The target was the thioredoxin domain of bovine mitochondrial thioredoxin: TFNIQDGPDFQDRVVNSETPVVVDFHAQWCGPCKILGPRLEKVVAKQHGKVVMAKVDIDDHTDLALEYEVSAVPTVLAMKNGDVVDKFVGIKDEDQLEAFLKKLIG

The starting binder was a nanobody, numbered sequentially along its chain: EVQVVESGGGLVQPGGSLRLSCAASGFPSSSELYNMAWYRQAPGNQHERVAIIYYDGTTNYRDSVKGRFTISRDNAKNTGYLQMNSLKSEDTAVYYCATILILNLAAGLFPLYWGQGTQVTVSS

The predicted pose of the binder on its target:
Amino acid sequence: TFNIQDGPDFQDRVVNSETPVVVDFHAQWCGPCKILGPRLEKVVAKQHGKVVMAKVDIDDHTDLALEYEVSAVPTVLAMKNGDVVDKFVGIKDEDQLEAFLKKLIG
Amino acid sequence: EVQVVESGGGLVQPGGSLRLSCAASGFPSSSELYNMAWYRQAPGNQHERVAIIYYDGTTNYRDSVKGRFTISRDNAKNTGYLQMNSLKSEDTAVYYCATILILNLAAGLFPLYWGQGTQVTVSS
């Protein structure tokens, strides 16, 4: 799990990633984001490196939120080969997150 | 549908003042809880949050604008304001208003609505 630092960081670590990436768009004022983030980290850790997690603070990176049409927080994008292939909005439990990741990984 | 419209931008000399307005419409009622934030983007830079006013009235400011900018809100009109004093050339940017609704605690959903921006130019 890693926090995006800037636009080039996102390009290198998410868009150009050889491994599928789940991108967690969050904000410090967003209570549900504080529950979802650790929960998603836990589920991602169970995938043994088959997926990685990137975190984007929309207050620091509003251009990315605008670019990817993120219209709410929390929003999680599933990205593969530089493309968004799935997304969800709002909080999910562990079973729902496992299903989401299973679709992404295969 | 919720809409957000910014206004009040313009050209001003260093040391001058401007007051930006953010008119939000399409809310169901005045009891709707929301946060309102101002962001800005200068050419070649990423968007940055300038100020936020939360639904409970508390505020937060970017360090570079503290003491010069004041965010406020008129809940009866669903309109937010950014009073900008002692303006500097580095404040030149397009200013965007964002409204963050606090709708659904069970879903954990905070929809964001952005305006089209208003240009602020500080130059002599």

All structures and binding effects described here, however plausible, are predictions and were not measured.

The first step, Ile100Glu/Phe110Met in the binder's CDR3, was predicted to weaken binding. Ile100 had rested on target Trp29, while Phe110 had covered target Trp29, Cys30 and Pro32 and formed a backbone hydrogen bond with Val73. The variant could not be placed reliably, but losing nonpolar cover over Trp29 may have contributed.

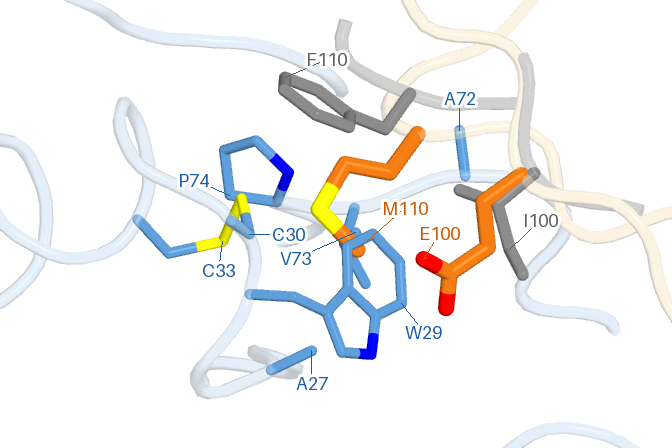
Ile100Glu/Phe110Met overlaid on the earlier pose, with old side chains gray, new ones orange and target residues, including Trp29, Cys30 and Val73, blue. Only one of the repeated predictions is pictured each time, with dashes for its possible hydrogen bonds; a bond that most other predictions lack is treated as absent in the text.

Asn60Tyr/Leu112Ala, again made on the starting design, was computed to be unfavorable. Asn60 in CDR2 had made no lasting contact, whereas Leu112 in CDR3 had lain against target Ser71 and Ala72, its backbone bonded to that of Ser71. Alanine probably gave up useful packing, although no dependable pose emerged to show it.

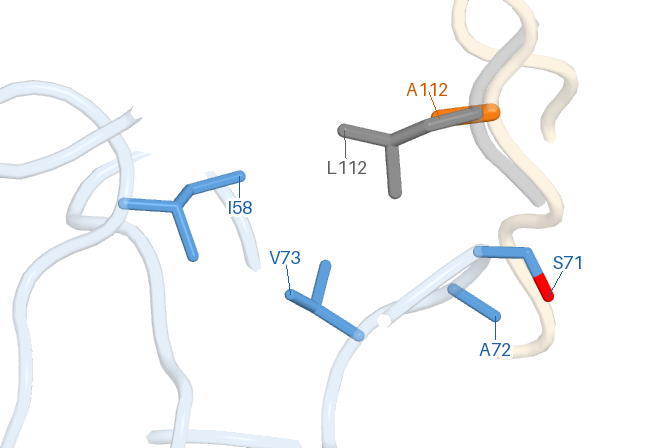
Leu112Ala overlaid on the earlier pose, beside target Ile58, Ser71, Ala72 and Val73.

With Asn35Trp/Phe110Ile, the modelled interface deteriorated. Asn35 in CDR1 had only grazed target Trp29, which Phe110 also contacted. A bulky indole might have crowded that site, or isoleucine might have fitted it poorly; the binding geometry was too uncertain to tell.

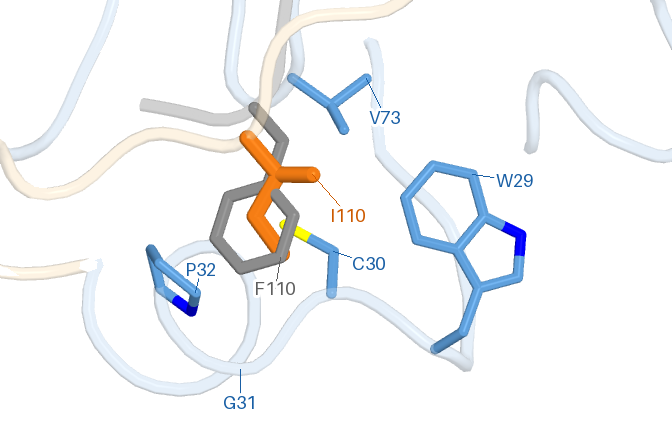
Phe110Ile with target Trp29, Cys30, Pro32 and Val73.

Leu109Ile was predicted to be tolerated, with little change, and was not carried forward. This CDR3 side chain kept its contact with target Val89 and exchanged Ala72 for Gly90, suggesting that either aliphatic shape suited the surface.

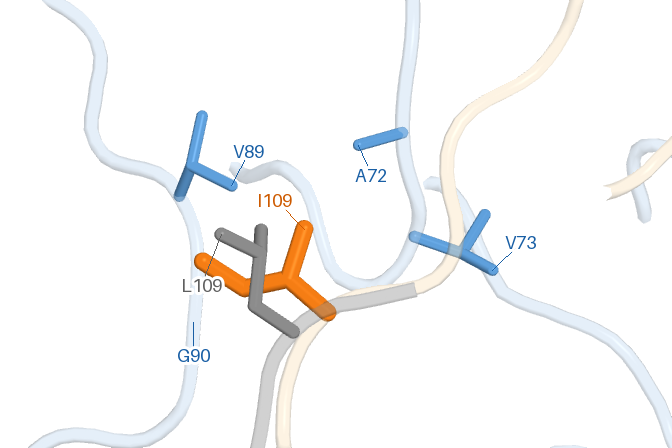
Leu109Ile beside target Ala72, Val89 and Gly90.

The next step, Ile52Leu/Gly108Lys, was predicted to be damaging. Ile52 in CDR2 had brushed target Trp29, and Gly108 in CDR3 had sat lightly against target Pro32, Val73, Pro74, Gly90 and Ile91. That largely nonpolar spot seemed a poor home for lysine, though the new contacts were unresolved.

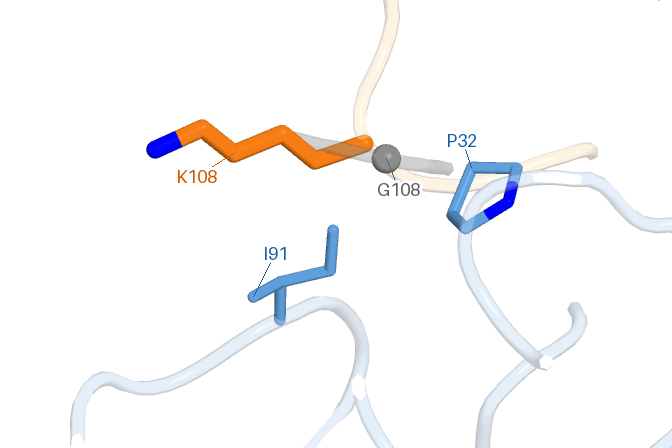
Gly108Lys near target Pro32 and Ile91.

Phe110Lys/Leu112Asn was computed to be unfavorable. Both original residues had combined hydrophobic packing with backbone hydrogen bonds, to target Val73 and Ser71 respectively. The variant had no trustworthy pose, and the effects of the two polar replacements could not be separated.

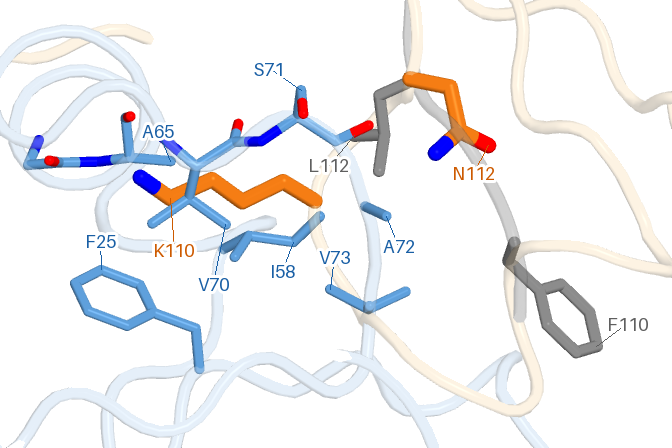
Phe110Lys/Leu112Asn overlaid on the earlier pose, near target Ile58, Ser71, Ala72 and Val73.

Gly108Met/Leu112Trp was predicted to weaken binding. It enlarged the binder both near target Pro32 and Ile91 and against target Ser71 and Ala72. Crowding was a plausible cause, but the complex was not modelled with confidence.

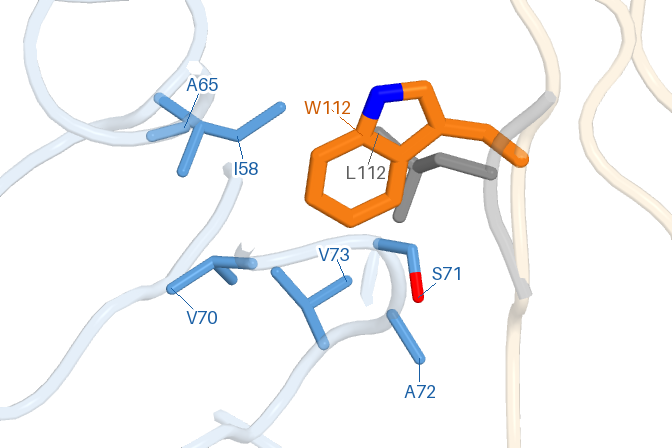
Leu112Trp among target Ile58, Val70, Ser71 and Val73.

The single edit Leu112Lys was predicted to be damaging. Although the lysine's contacts were uncertain, this step isolated position 112 and suggested that the surface around target Ser71 and Ala72 preferred a compact hydrocarbon to a long, charged chain.

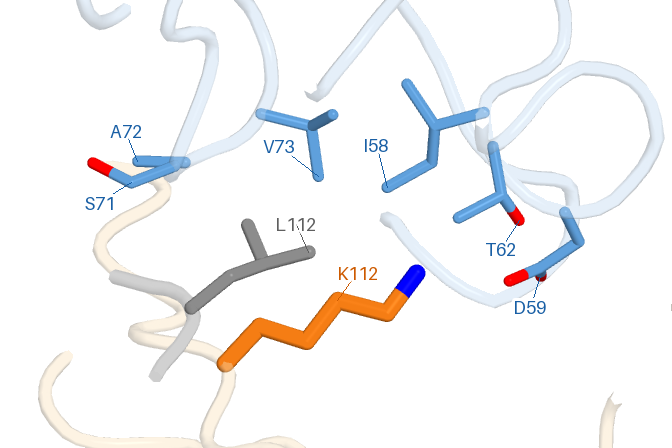
Leu112Lys with target Ile58, Asp59, Ser71 and Ala72.

Gly108Leu, also alone, made the modelled interface deteriorate, leaving the starting nanobody as the best design so far. No reliable placement was found. Glycine may have let the loop approach target Pro32 and Ile91 closely, or adopt a backbone shape that other residues resist.

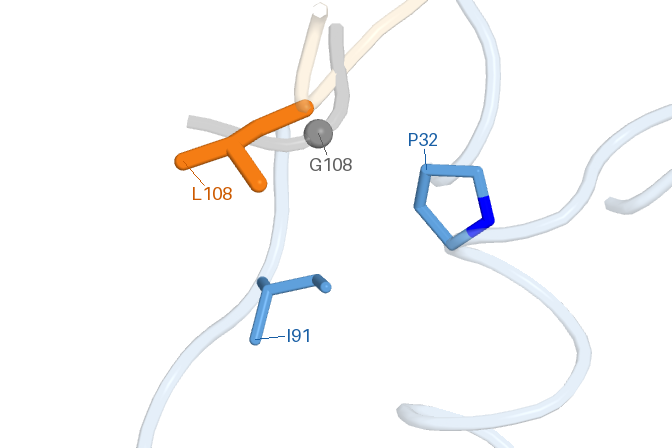
Gly108Leu beside target Pro32 and Ile91.

Tyr54Gln/Phe110Glu was predicted to strengthen binding and became the best design so far. In CDR2, Gln54 only skimmed target Trp29, where tyrosine had packed. Glu110 kept the contact with target Pro32 and the backbone bond to Val73, but lost the ring's packing on Trp29 and Cys30. Elsewhere, framework His47 gained hydrogen bonds to target Asp63, and binder Gly108 gained a backbone bond to target Ile91. Removing two rings may have let the binder settle differently, but neither edit could be credited alone.

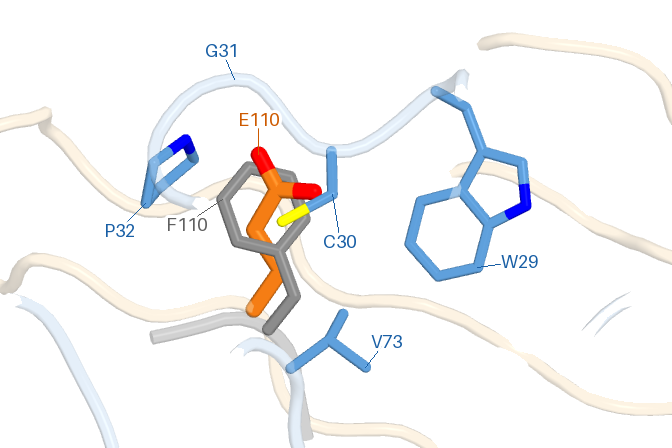
Phe110Glu with target Trp29, Cys30, Pro32 and Val73.

On that background, Leu112Ile was computed to be favorable and was kept. Leucine had by then reached target Trp29, Ile58, Ala72 and Val73. Isoleucine traded Ile58 for packing on Ser71 and retained the rest, including the backbone bond to Ser71. Branching nearer the backbone may have fitted this target loop better while preserving hydrophobic character.

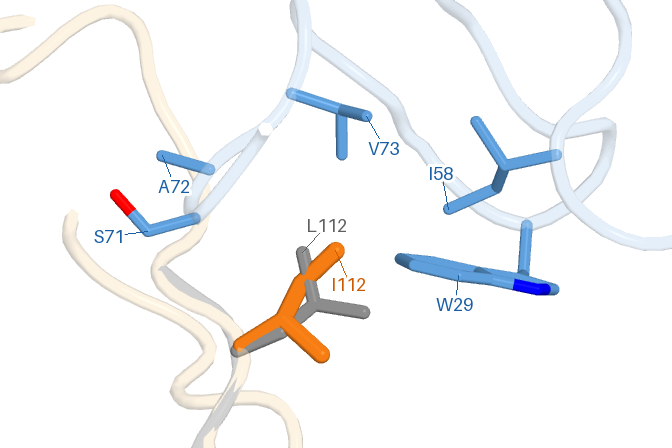
Leu112Ile among target Trp29, Ile58, Ser71, Ala72 and Val73.

Gly108Ile/Glu110Leu was predicted to be severely damaging. Gly108 and Glu110 had made backbone bonds to target Ile91 and Val73 respectively, and Glu110 had also leaned on target Pro32. The variant's position was uncertain. Bulk at 108 was again suspect, though removing the glutamate could also have mattered.

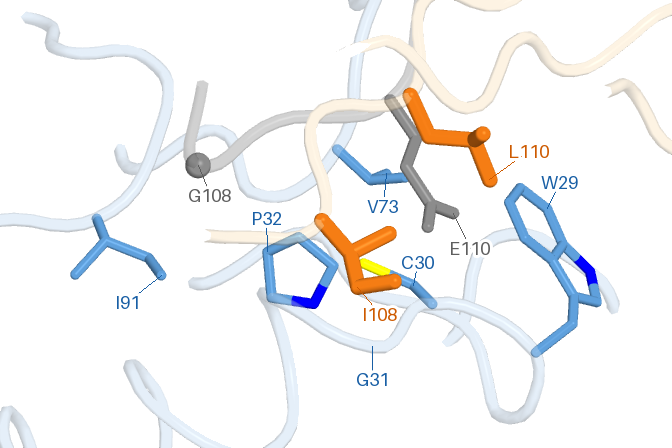
Gly108Ile/Glu110Leu overlaid on the earlier pose, near target Trp29, Pro32, Val73 and Ile91.

With Ile100Ala/Gly108Asn, the modelled interface deteriorated sharply, and no convincing pose remained. Alanine shortened a side chain that had covered target Trp29, while asparagine added one where the backbone had bonded to target Ile91. Either could have caused the loss.

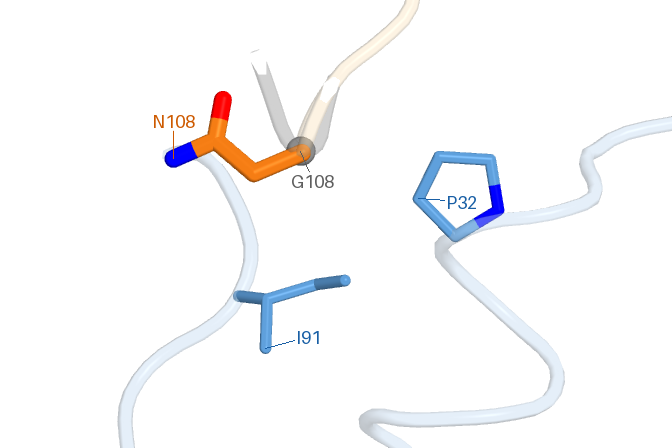
Gly108Asn near target Pro32 and Ile91.

Ile100Val/Pro111Met was computed to be strongly unfavorable. Valine still reached target Trp29, and Met111 in CDR3 pressed on target Ala72, which proline had scarcely met. Binder Leu105 lost its contact with target Ile35. These modest changes did not explain so large a decline.

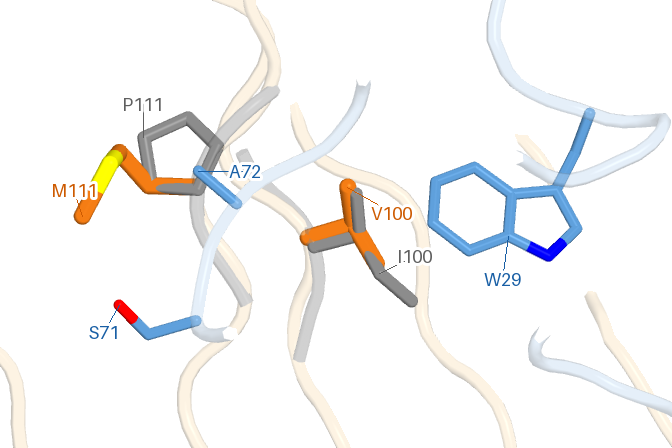
Ile100Val/Pro111Met with target Trp29, Ser71 and Ala72.

Ile52Trp/Leu109Phe was predicted to weaken binding. Trp52 lay against target Trp29, as isoleucine had, and Phe109 kept target Val89 but lost Gly90. Framework Trp114 gained a hydrogen bond to the backbone of target Val70. One or both new rings may have been too bulky, although the contacts gave no clear cause.

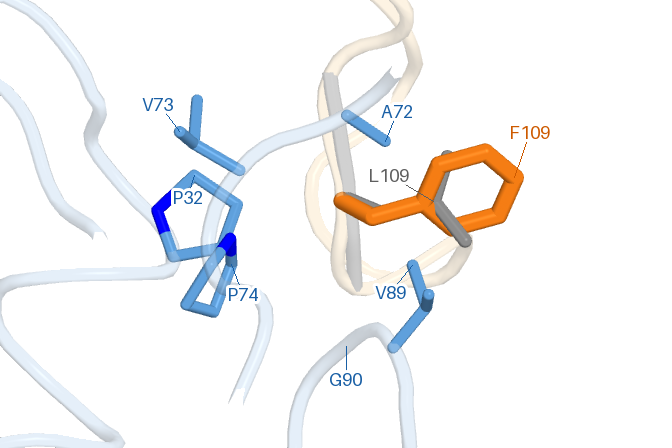
Leu109Phe beside target Ala72, Val89 and Gly90.

Leu109Ile/Pro111Ala was predicted to be advantageous and became the best design so far. Ile109 held target Val89 but not Gly90, and Ala111, like proline, hardly touched target Ser71 and Ala72. The backbone bond to target Ile91 moved from binder Gly108 to Ala107, while binder Leu105 and Ile112 lost contact with target Ile35 and Val73 respectively. A subtle loop rearrangement seemed likelier than added packing. Leu109Ile had been neutral on a different background, so alanine's share remained unknown.

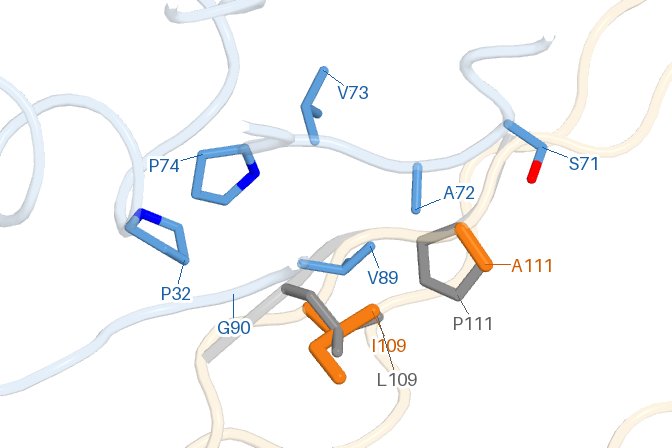
Leu109Ile/Pro111Ala with target Ser71, Ala72, Val89 and Gly90.

Ile109Tyr/Ile112Phe made the modelled interface deteriorate greatly. Tyr109 spread beyond target Val89 to Ala72 and Gly90, and Phe112 gained target Ile58 and Val73 while losing Ala72. The bond to target Ile91 returned to binder Gly108, and binder Glu110 and Trp114 lost their packing on target Cys30 and Leu66 respectively. The rings may have gained local contact by displacing other parts of the binder.

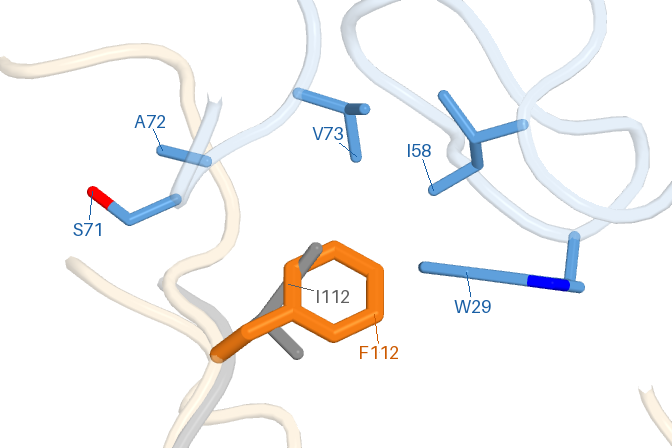
Ile112Phe among target Trp29, Ile58, Ser71, Ala72 and Val73.

Ala107Gly/Gly108Leu was predicted to weaken binding substantially. Gly107 preserved the backbone bond to target Ile91, and Leu108 packed against target Pro32 and Ile91, which glycine had only brushed. Binder Glu110 gained contact with target Trp29 and a hydrogen bond to the backbone of Gly31. These gains did not explain the outcome, which was consistent with the loop needing glycine at 108.

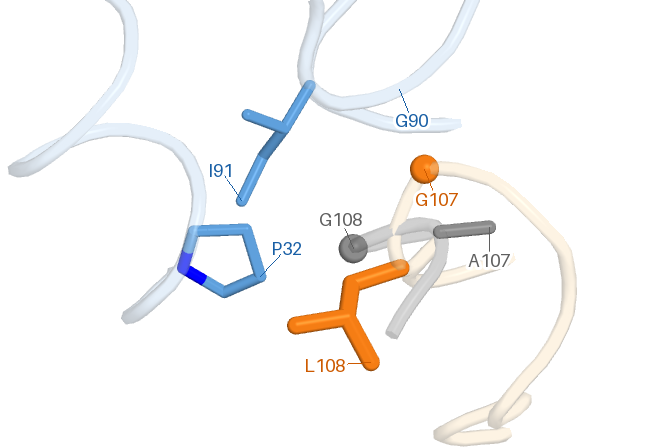
Ala107Gly/Gly108Leu beside target Pro32, Gly90 and Ile91.

The best design overall carried Tyr54Gln/Leu109Ile/Phe110Glu/Pro111Ala/Leu112Ile. It was computed to be far more favorable than the start, and its interface was modelled with confidence.

Its sequence was: EVQVVESGGGLVQPGGSLRLSCAASGFPSSSELYNMAWYRQAPGNQHERVAIIQYDGTTNYRDSVKGRFTISRDNAKNTGYLQMNSLKSEDTAVYYCATILILNLAAGIEAIYWGQGTQVTVSS

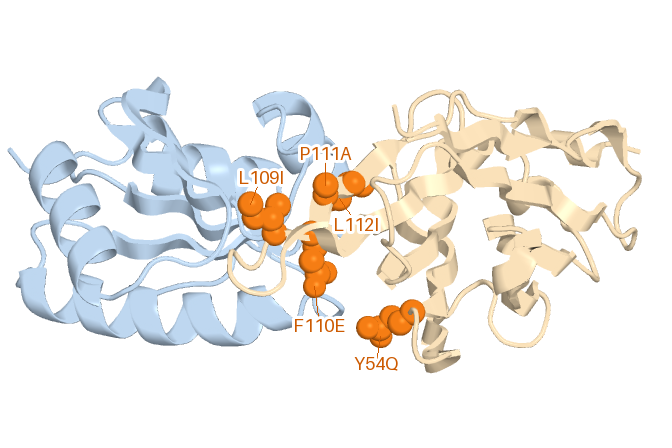
The whole final complex, with the target pale blue, the binder pale orange and side chains that differ from the start as orange spheres.

The predictions favored a CDR3 that paired its backbone with the target's loops, through binder Ala107 to target Ile91, Glu110 to Val73 and Ile112 to Ser71. Around those bonds they favored medium-sized aliphatic side chains: isoleucine at 112, the only improvement isolated by a single edit, and isoleucine or leucine at 109 against target Val89. Binder Ile52, Ile100 and Ile112 surrounded target Trp29, joined in the final model by Gln54, which also bonded to its backbone. Glu110 lay against target Cys30 and Pro32. Gln54 and Glu110 were supported only as a pair, and Ala111 only alongside Ile109.

The framework, never edited, supplied the rest. Binder Tyr39 and Arg49 met target Asp59 with a hydrogen bond and a salt bridge, while binder Gln46, His47 and Trp114 covered the target helix bearing Thr62, Asp63 and Leu66.

The predictions disfavored every design that replaced Gly108, as well as lysine at 112. Paired edits also argued, less directly, against alanine, asparagine or aromatic rings at 112, rings at 109, and replacing Ile52 or Ile100. Overall, they favored a compact loop lying close to the target over extra contacts made by larger side chains.